The target was MepB, a protein from Bacilli. Its binding site combined aromatic side chains on a set of strands with surrounding loops rich in lysine.

Target sequence: MSYQALLETEFGDFEIIRHEEQNNEYQGMVIQTTKDGSTIRTRLAKKTAKKEGYFVAFWEKNDQNTNVAFAEKNSPDFLCMVVIDNDLQGLFVIPKQILGEKGILSRAGRKGKMAARFYPAWCQNLNKTAQKTQSWQLAFFKTIKLED

Starting sequence of the 72-residue minibinder: MKLTKEEAKELVEIEAELRKAGKKKLADRFILVVVALADRDGNDDMINEVGYIARKDPQFDKLMDALMKEVD

A model of the two together, with the target as the first chain:
């Protein structure tokens, strides 16, 4: 299933507010759902060669041409991390406040993370730190099952 | 053994100086060593530290992409 098809499956009809040009391989967008007007910043996660989990890029250039982590205060209502790994597909849909509490989105006085790793339910054999991360992330994760 | 913040800063500065001196192929090879050192401790904290150190580097996107892909 394609990146856009997964988003349509999860959110229904939506308007694309903008396409993000920096790091276009992560297919970043800001979308607004028709159903309730929620705003969502989307990212395609990337598989890594050696470690379990998938990286998501959370950096952008500011007005001073400096790369910074995403900030909670100017983020959409939710961030959506889309994972496509052959037949293993799913989405994380996480409120910005949760990502701020977890230190991914920056807050006043605390820098966020420019990249973070996400662990879908199918990731196994994780070390203790990764297990702790997966445990909170899975509350926001949905597996999307392919049709036979 | 973990790469320190001070060591990461020095390594990123050396990479930038190699590129400034026109040694692009050497700088590319050097960044792979930086990636391998950052990845050795098995966590993502050093990847984010290198990102903040290099945030004004013209090659930032490529550096972060290499860090996230990991060296074999």
């Amino acid at each position: 299933m394609s990146y856009q098809a997964l988003l349509e499956t999860e959110f229904g009809d939506f308007e694309i507010i903008r396409h993000e040009e920096q790091n276009n391989e992560y297919q970043g967008m800001v979308i607004q759902t028709t159903k309730d007007g929620s705003t969502i910043r989307t990212r395609l996660a990337k598989k890594t060669a050696k470690k379990e989990g998938y990286f998501v890029a959370f950096w952008e250039k500011n007005d001073q041409n400096t790369n910074v982590a995403f900030a909670e205060k100017n983020s959409p209502d939710f961030l959506c991390m889309v994972v496509i790994d052959n037949d293993l597909q799913g989405l994380f849909v996480i409120p910005k406040q949760i990502l701020g509490e977890k230190g991914i989105l920056s807050r006043a006085g605390r820098k966020g993370k420019m990249a973070a790793r996400f662990y879908p339910a199918w990731c196994q054999n994780l070390n203790k730190t990764a297990q702790k991360t997966q445990s909170w992330q899975l509350a926001f994760f949905k597996t999307i099952k392919l049709e036979d | 053994m973990k790469l320190t913040k001070e060591e990461a800063k020095e390594l990123v500065e050396i990479e930038a100086e190699l590129r400034k001196a026109g040694k692009k192929k050497l700088a590319d090879r050097f960044i792979l060593v930086v990636v391998a050192l950052a990845d050795r401790d098995g966590n993502d904290d050093m990847i984010n530290e290198v990102g903040y150190i290099a945030r004004k580097d013209p090659q930032f996107d490529k550096l972060m992409d290499a860090l996230m892909k990991e060296v074999d």

All structures and binding outcomes described here were computed predictions, and none was measured in an assay.

The starting binder met the site mainly through its third and fourth helices and the loop between them. Binder Asp44 and Ile47 rested against target Phe55, while binder Phe60, Met64 and Met68 gathered around target Trp59. Each mutant was built on, and compared with, the best design so far, called the current lead.

The first mutation, D39G, raised predicted binding. In the binder's second helix, Asp39 had formed a salt bridge with target Lys51, whereas glycine made no lasting contact. Elsewhere, binder Asp72 settled against target Lys50, and target Lys46 lost both a salt bridge with binder Asp65 and a close approach to the like-charged binder Lys69. An exposed salt bridge often earns little because water competes for both charges, so these rearrangements, or the backbone freedom of glycine, may have been worth more. This mutant became the current lead.

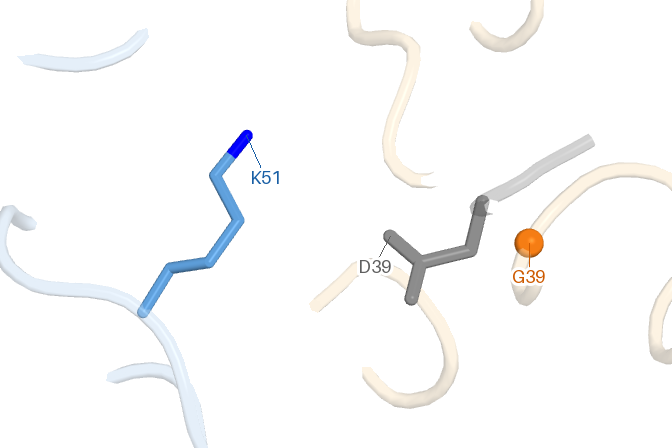
D39G is shown beside target Lys51, with the old side chain in gray, the new residue in orange and the target in blue. The close-ups each come from a single predicted structure, whose polar contacts are dashed; only those that persist from model to model count as bonds in the text.

Computationally, the binder carrying V33Y bound comparably to the current lead. Neither valine nor the much larger tyrosine kept contact with the target from this position in the second helix. The aromatic ring apparently had no partner to reach, and Val33 was kept.

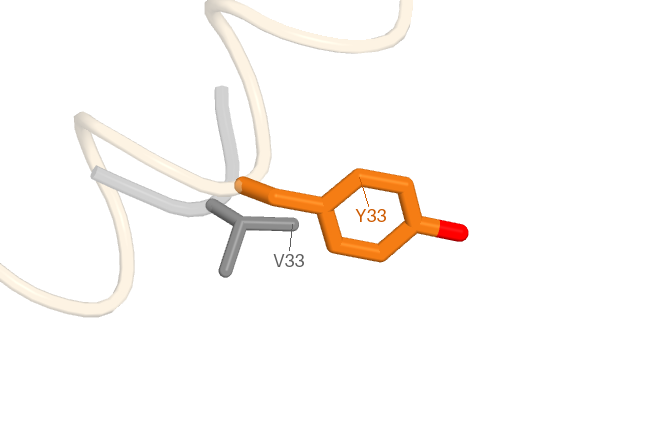
V33Y is shown with no target residue near enough to draw.

Following N48E, the complex was predicted to be far less stable. From the binder's third helix, Asn48 had leaned on target Lys113 and hydrogen-bonded to the backbone of target Met114 and Ala115. The glutamate mutant could not be placed reliably on the target, so its contacts were unknown. Glutamate is longer, charged and unable to donate a hydrogen bond as an amide does, which plausibly made it a poor match for that stretch of backbone. Asn48 stayed.

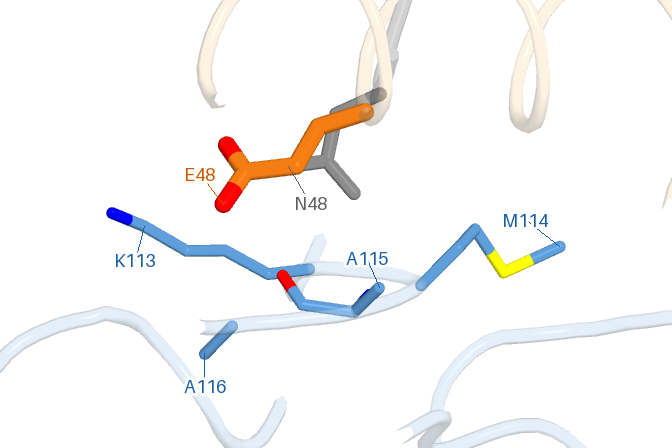
N48E is shown with target Lys113, Met114, Ala115 and Ala116.

The D72K variant was no different from the current lead in predicted binding. At the binder's C terminus, Asp72 had lain against target Lys50, and the lysine instead made a hydrogen bond through its backbone to target Lys51. Binder Asp65 also regained its salt bridge with target Lys46. A flexible chain end may have absorbed the charge reversal, even beside target lysines. The mutation was not carried forward.

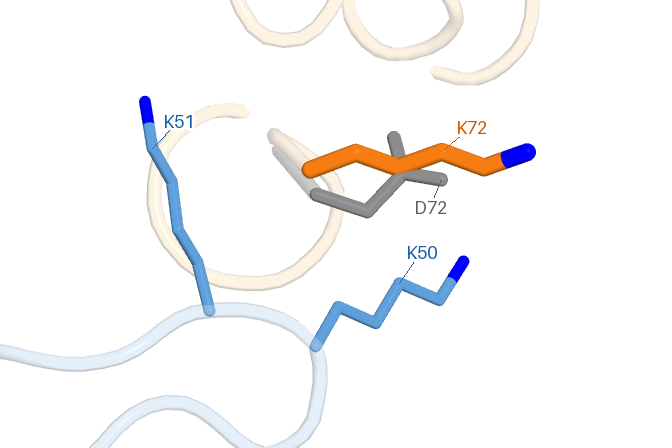
D72K is shown with target Lys50 and Lys51.

The R55Q variant's modelled binding outperformed that of the current lead. In the loop after the binder's third helix, Arg55 had touched target Thr66 and Asn67 while its backbone hydrogen-bonded to Asn67. Glutamine preserved those bonds and the Thr66 contact, and its side chain added a hydrogen bond to the backbone of target Asn67. Binder Asp44 also gained packing with target Arg117, and binder Met64 with target Met114, although binder Asn48 lost its bond to target Ala115. The shorter, neutral amide probably suited the nearby target backbone better. The current lead became D39G/R55Q.

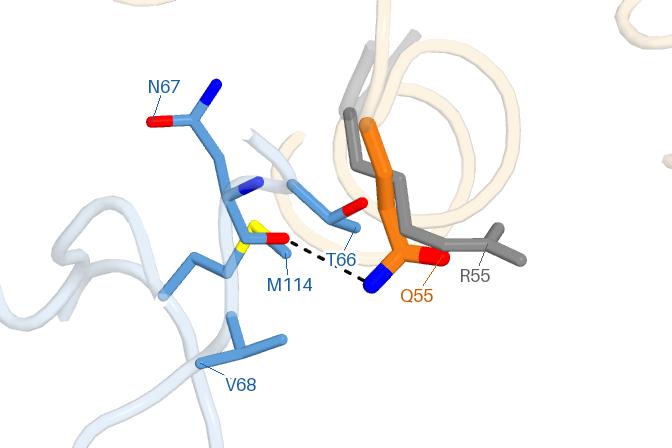
R55Q is shown with target Thr66, Asn67, Val68 and Met114.

Next, the reversion G39D lowered predicted binding sharply. Where glycine had made no steady contact, aspartate restored the salt bridge with target Lys51, but binder Asp72 lost its hold on target Lys50 and the backbone of Lys51. Binder Met64 also parted from target Met114. The salt bridge seemed to come at the expense of more useful contacts, and Gly39 remained.

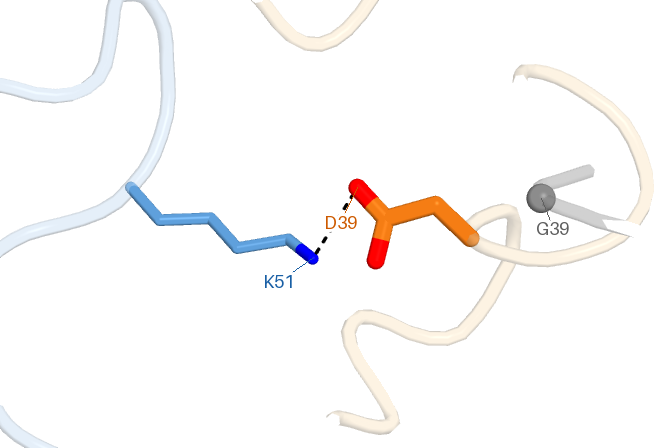
G39D is shown with target Lys51.

In the computation, the binder carrying L67I bound less favorably than the current lead. Neither side chain steadily touched the target from this position in the fourth helix. However, the neighboring binder Met68 lost contact with target Ala115, and binder Asp44 no longer packed against target Arg117, despite some gains elsewhere. Isoleucine branches closer to the backbone than leucine and may have shifted how the helix sat. Leu67 was retained.

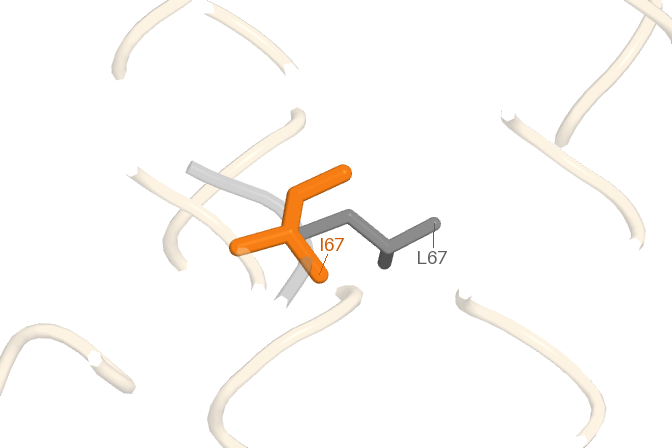
L67I is shown without target residues, as none lay close enough.

Following Y52T, the modelled complex was less stable. Tyr52, in the binder's third helix, had lain across target Lys111 and Met114 and hydrogen-bonded to the backbone of target Gly112. Threonine only grazed the first two and lost the bond. Although it also carries a hydroxyl, it probably lacked the reach and broad surface of the ring. The current lead kept Tyr52.

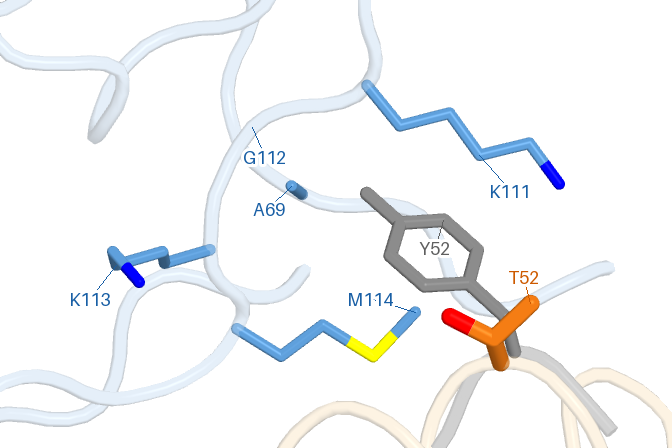
Y52T is shown with target Ala69, Lys111, Gly112, Lys113 and Met114.

The F60W variant was predicted to be a much weaker binder than the current lead. Phe60, in the binder's fourth helix, had nestled among target Trp59, Asn67 and Met114. Tryptophan kept these partners and added a hydrogen bond to Asn67, but binder Asp61 lost its packing with target Gln22 and its bond to target Trp59, and binder Met64 left target Met114. The larger ring likely gained its place by displacing its neighbors, and the mutant was set aside.

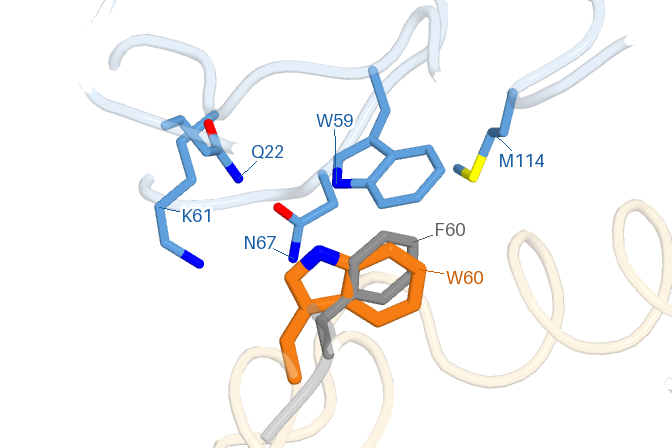
F60W is shown with target Gln22, Trp59, Lys61, Asn67 and Met114.

The M46T variant's predicted binding surpassed that of the current lead. Neither methionine nor threonine held a target contact from this position in the third helix. Binder Gln55 gained packing against target Asn67, while the backbone of binder Gly42 lost a hydrogen bond to target Lys51. These shifts did not clearly explain the gain. The current lead became D39G/M46T/R55Q.

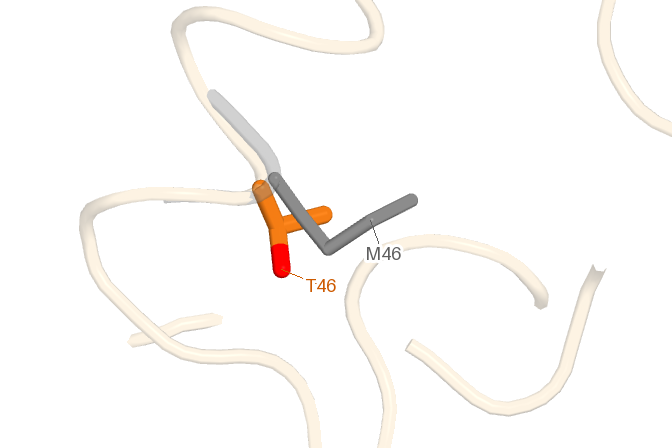
M46T is shown with no target residue within drawing range.

Tried on this new background, G39D greatly lowered computed binding. Glycine had stayed clear of the target, and this time aspartate merely brushed target Lys51. Binder Val71 lost its backbone hydrogen bond to that lysine, binder Gln55 shifted its packing from target Asn67 to Met114, and binder Met64 lost contact with Met114. With or without a salt bridge, aspartate appeared to unsettle the way the binder's tail met the lysine loop. Gly39 was kept.

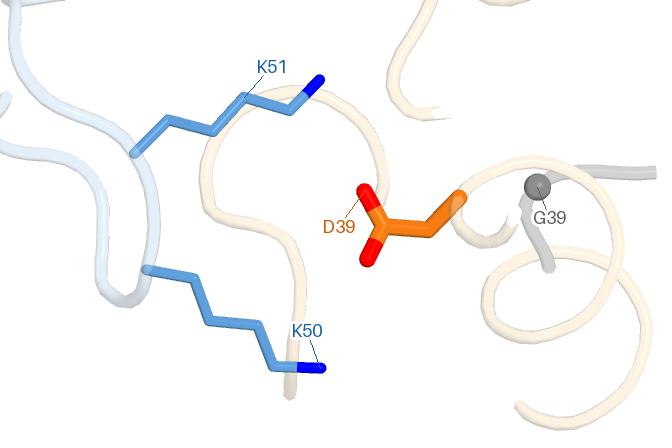
G39D is shown with target Lys50 and Lys51.

Computationally, the binder carrying D65N bound about as well as the current lead. Asp65, in the binder's fourth helix, had sat near the like-charged target Glu25. Asparagine removed that pairing, hydrogen-bonded to target Asn23 and Tyr26, and touched target Trp59. The contacts looked better and did not explain the unchanged outcome. The mutation was not adopted.

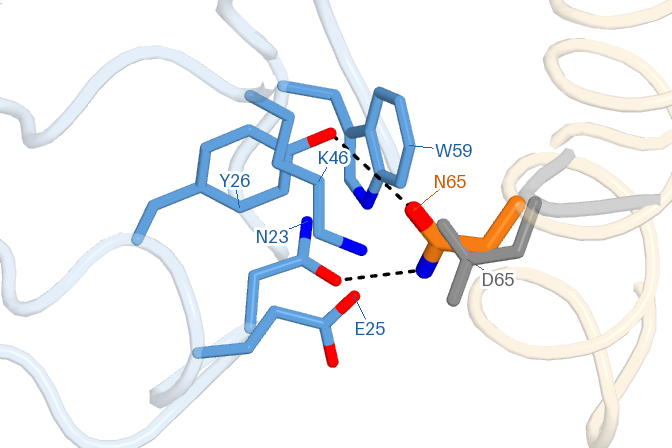
D65N is shown with target Asn23, Glu25, Tyr26, Lys46 and Trp59.

Following G42D, the predicted complex was much less stable. Gly42, in the loop before the binder's third helix, had no persistent target contact, whereas aspartate formed a salt bridge with target Lys51. Some contacts appeared elsewhere, including those of binder Asp65 and Met68 with target Tyr26, but binder Val71 lost its bond to Lys51 and binder Met64 its contact with target Met114. As at position 39, an acid near this lysine may have competed with the binder's tail, or the loop may have needed glycine's flexibility. Gly42 stayed.

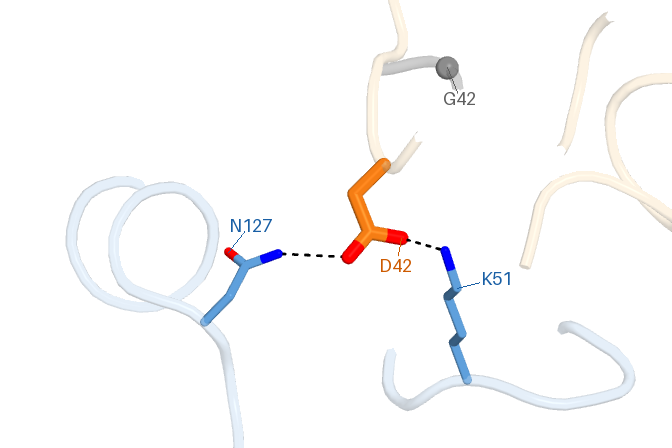
G42D is shown with target Lys51 and Asn127, with the old binder laid onto the new pose.

The F60Y variant was a far weaker binder than the current lead in the prediction. Tyrosine still met target Trp59 and Asn67 but lost phenylalanine's contact with target Met114, and binder Gln55 lost its hydrogen bonds to target Asn67. Making room for the added hydroxyl may have moved the ring and pulled the adjoining binder loop out of line. The mutant was dropped.

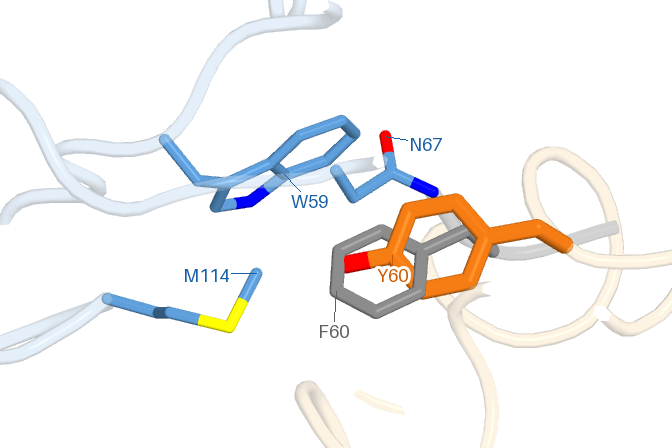
F60Y is shown with target Trp59, Asn67 and Met114.

The F60V variant's computed binding fell short of the current lead's. Valine touched only target Asn67, giving up phenylalanine's packing against target Trp59 and Met114, although binder Asp61 now rested on Trp59. Valine was hydrophobic but probably too small to span the space, so the current lead stood.

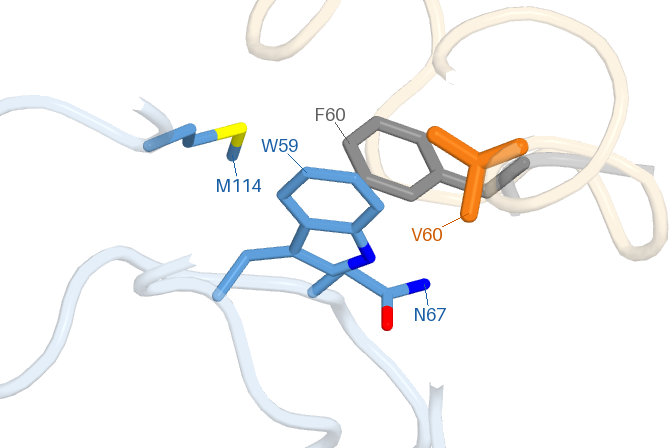
F60V is shown with target Trp59, Asn67 and Met114.

At the same position, F60I lowered predicted binding severely. No reliable bound arrangement emerged to compare with phenylalanine's fit among target Trp59, Asn67 and Met114. A branched aliphatic side chain presumably could not stand in for the flat ring, though why isoleucine fared worse than valine remained unclear. Phe60 was retained.

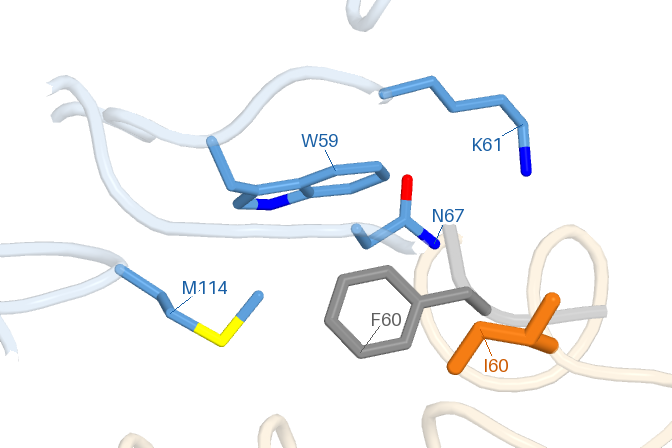
F60I is shown with target Trp59, Lys61, Asn67 and Met114.

The best design overall was D39G/M46T/R55Q, which had a confidently modelled interface and was predicted to bind far better than the starting binder.

Final sequence: MKLTKEEAKELVEIEAELRKAGKKKLADRFILVVVALAGRDGNDDTINEVGYIAQKDPQFDKLMDALMKEVD

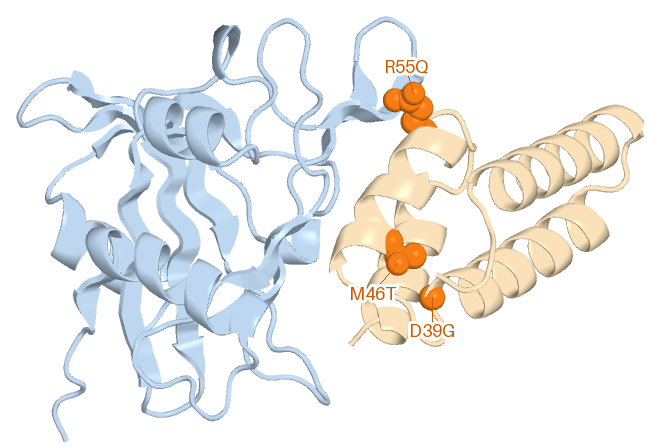
The whole final complex is shown with the target in pale blue, the binder in pale orange and the D39G/M46T/R55Q positions as orange spheres.

Against MepB, the predictions favored phenylalanine at binder position 60, between target Trp59, Asn67 and Met114, and tyrosine at 52, along the target loop from Lys111 to Met114. They also favored neutral amides at binder positions 48 and 55, where hydrogen bonds reached the target backbone. Binder Ile47, Met64 and Met68 covered target Phe55 and Trp59, and binder Asp44 paired with target Arg117, although no mutant tested these positions. Away from direct contact, the preferred binder residues were glycine at 39 and 42, threonine at 46 and leucine at 67, while the mutations at 33, 65 and 72 made little difference. The predictions argued against a larger, more polar or aliphatic side chain at 60, a short one at 52, glutamate at 48, and aspartate at 39 or 42, however inviting a salt bridge with target Lys51 looked.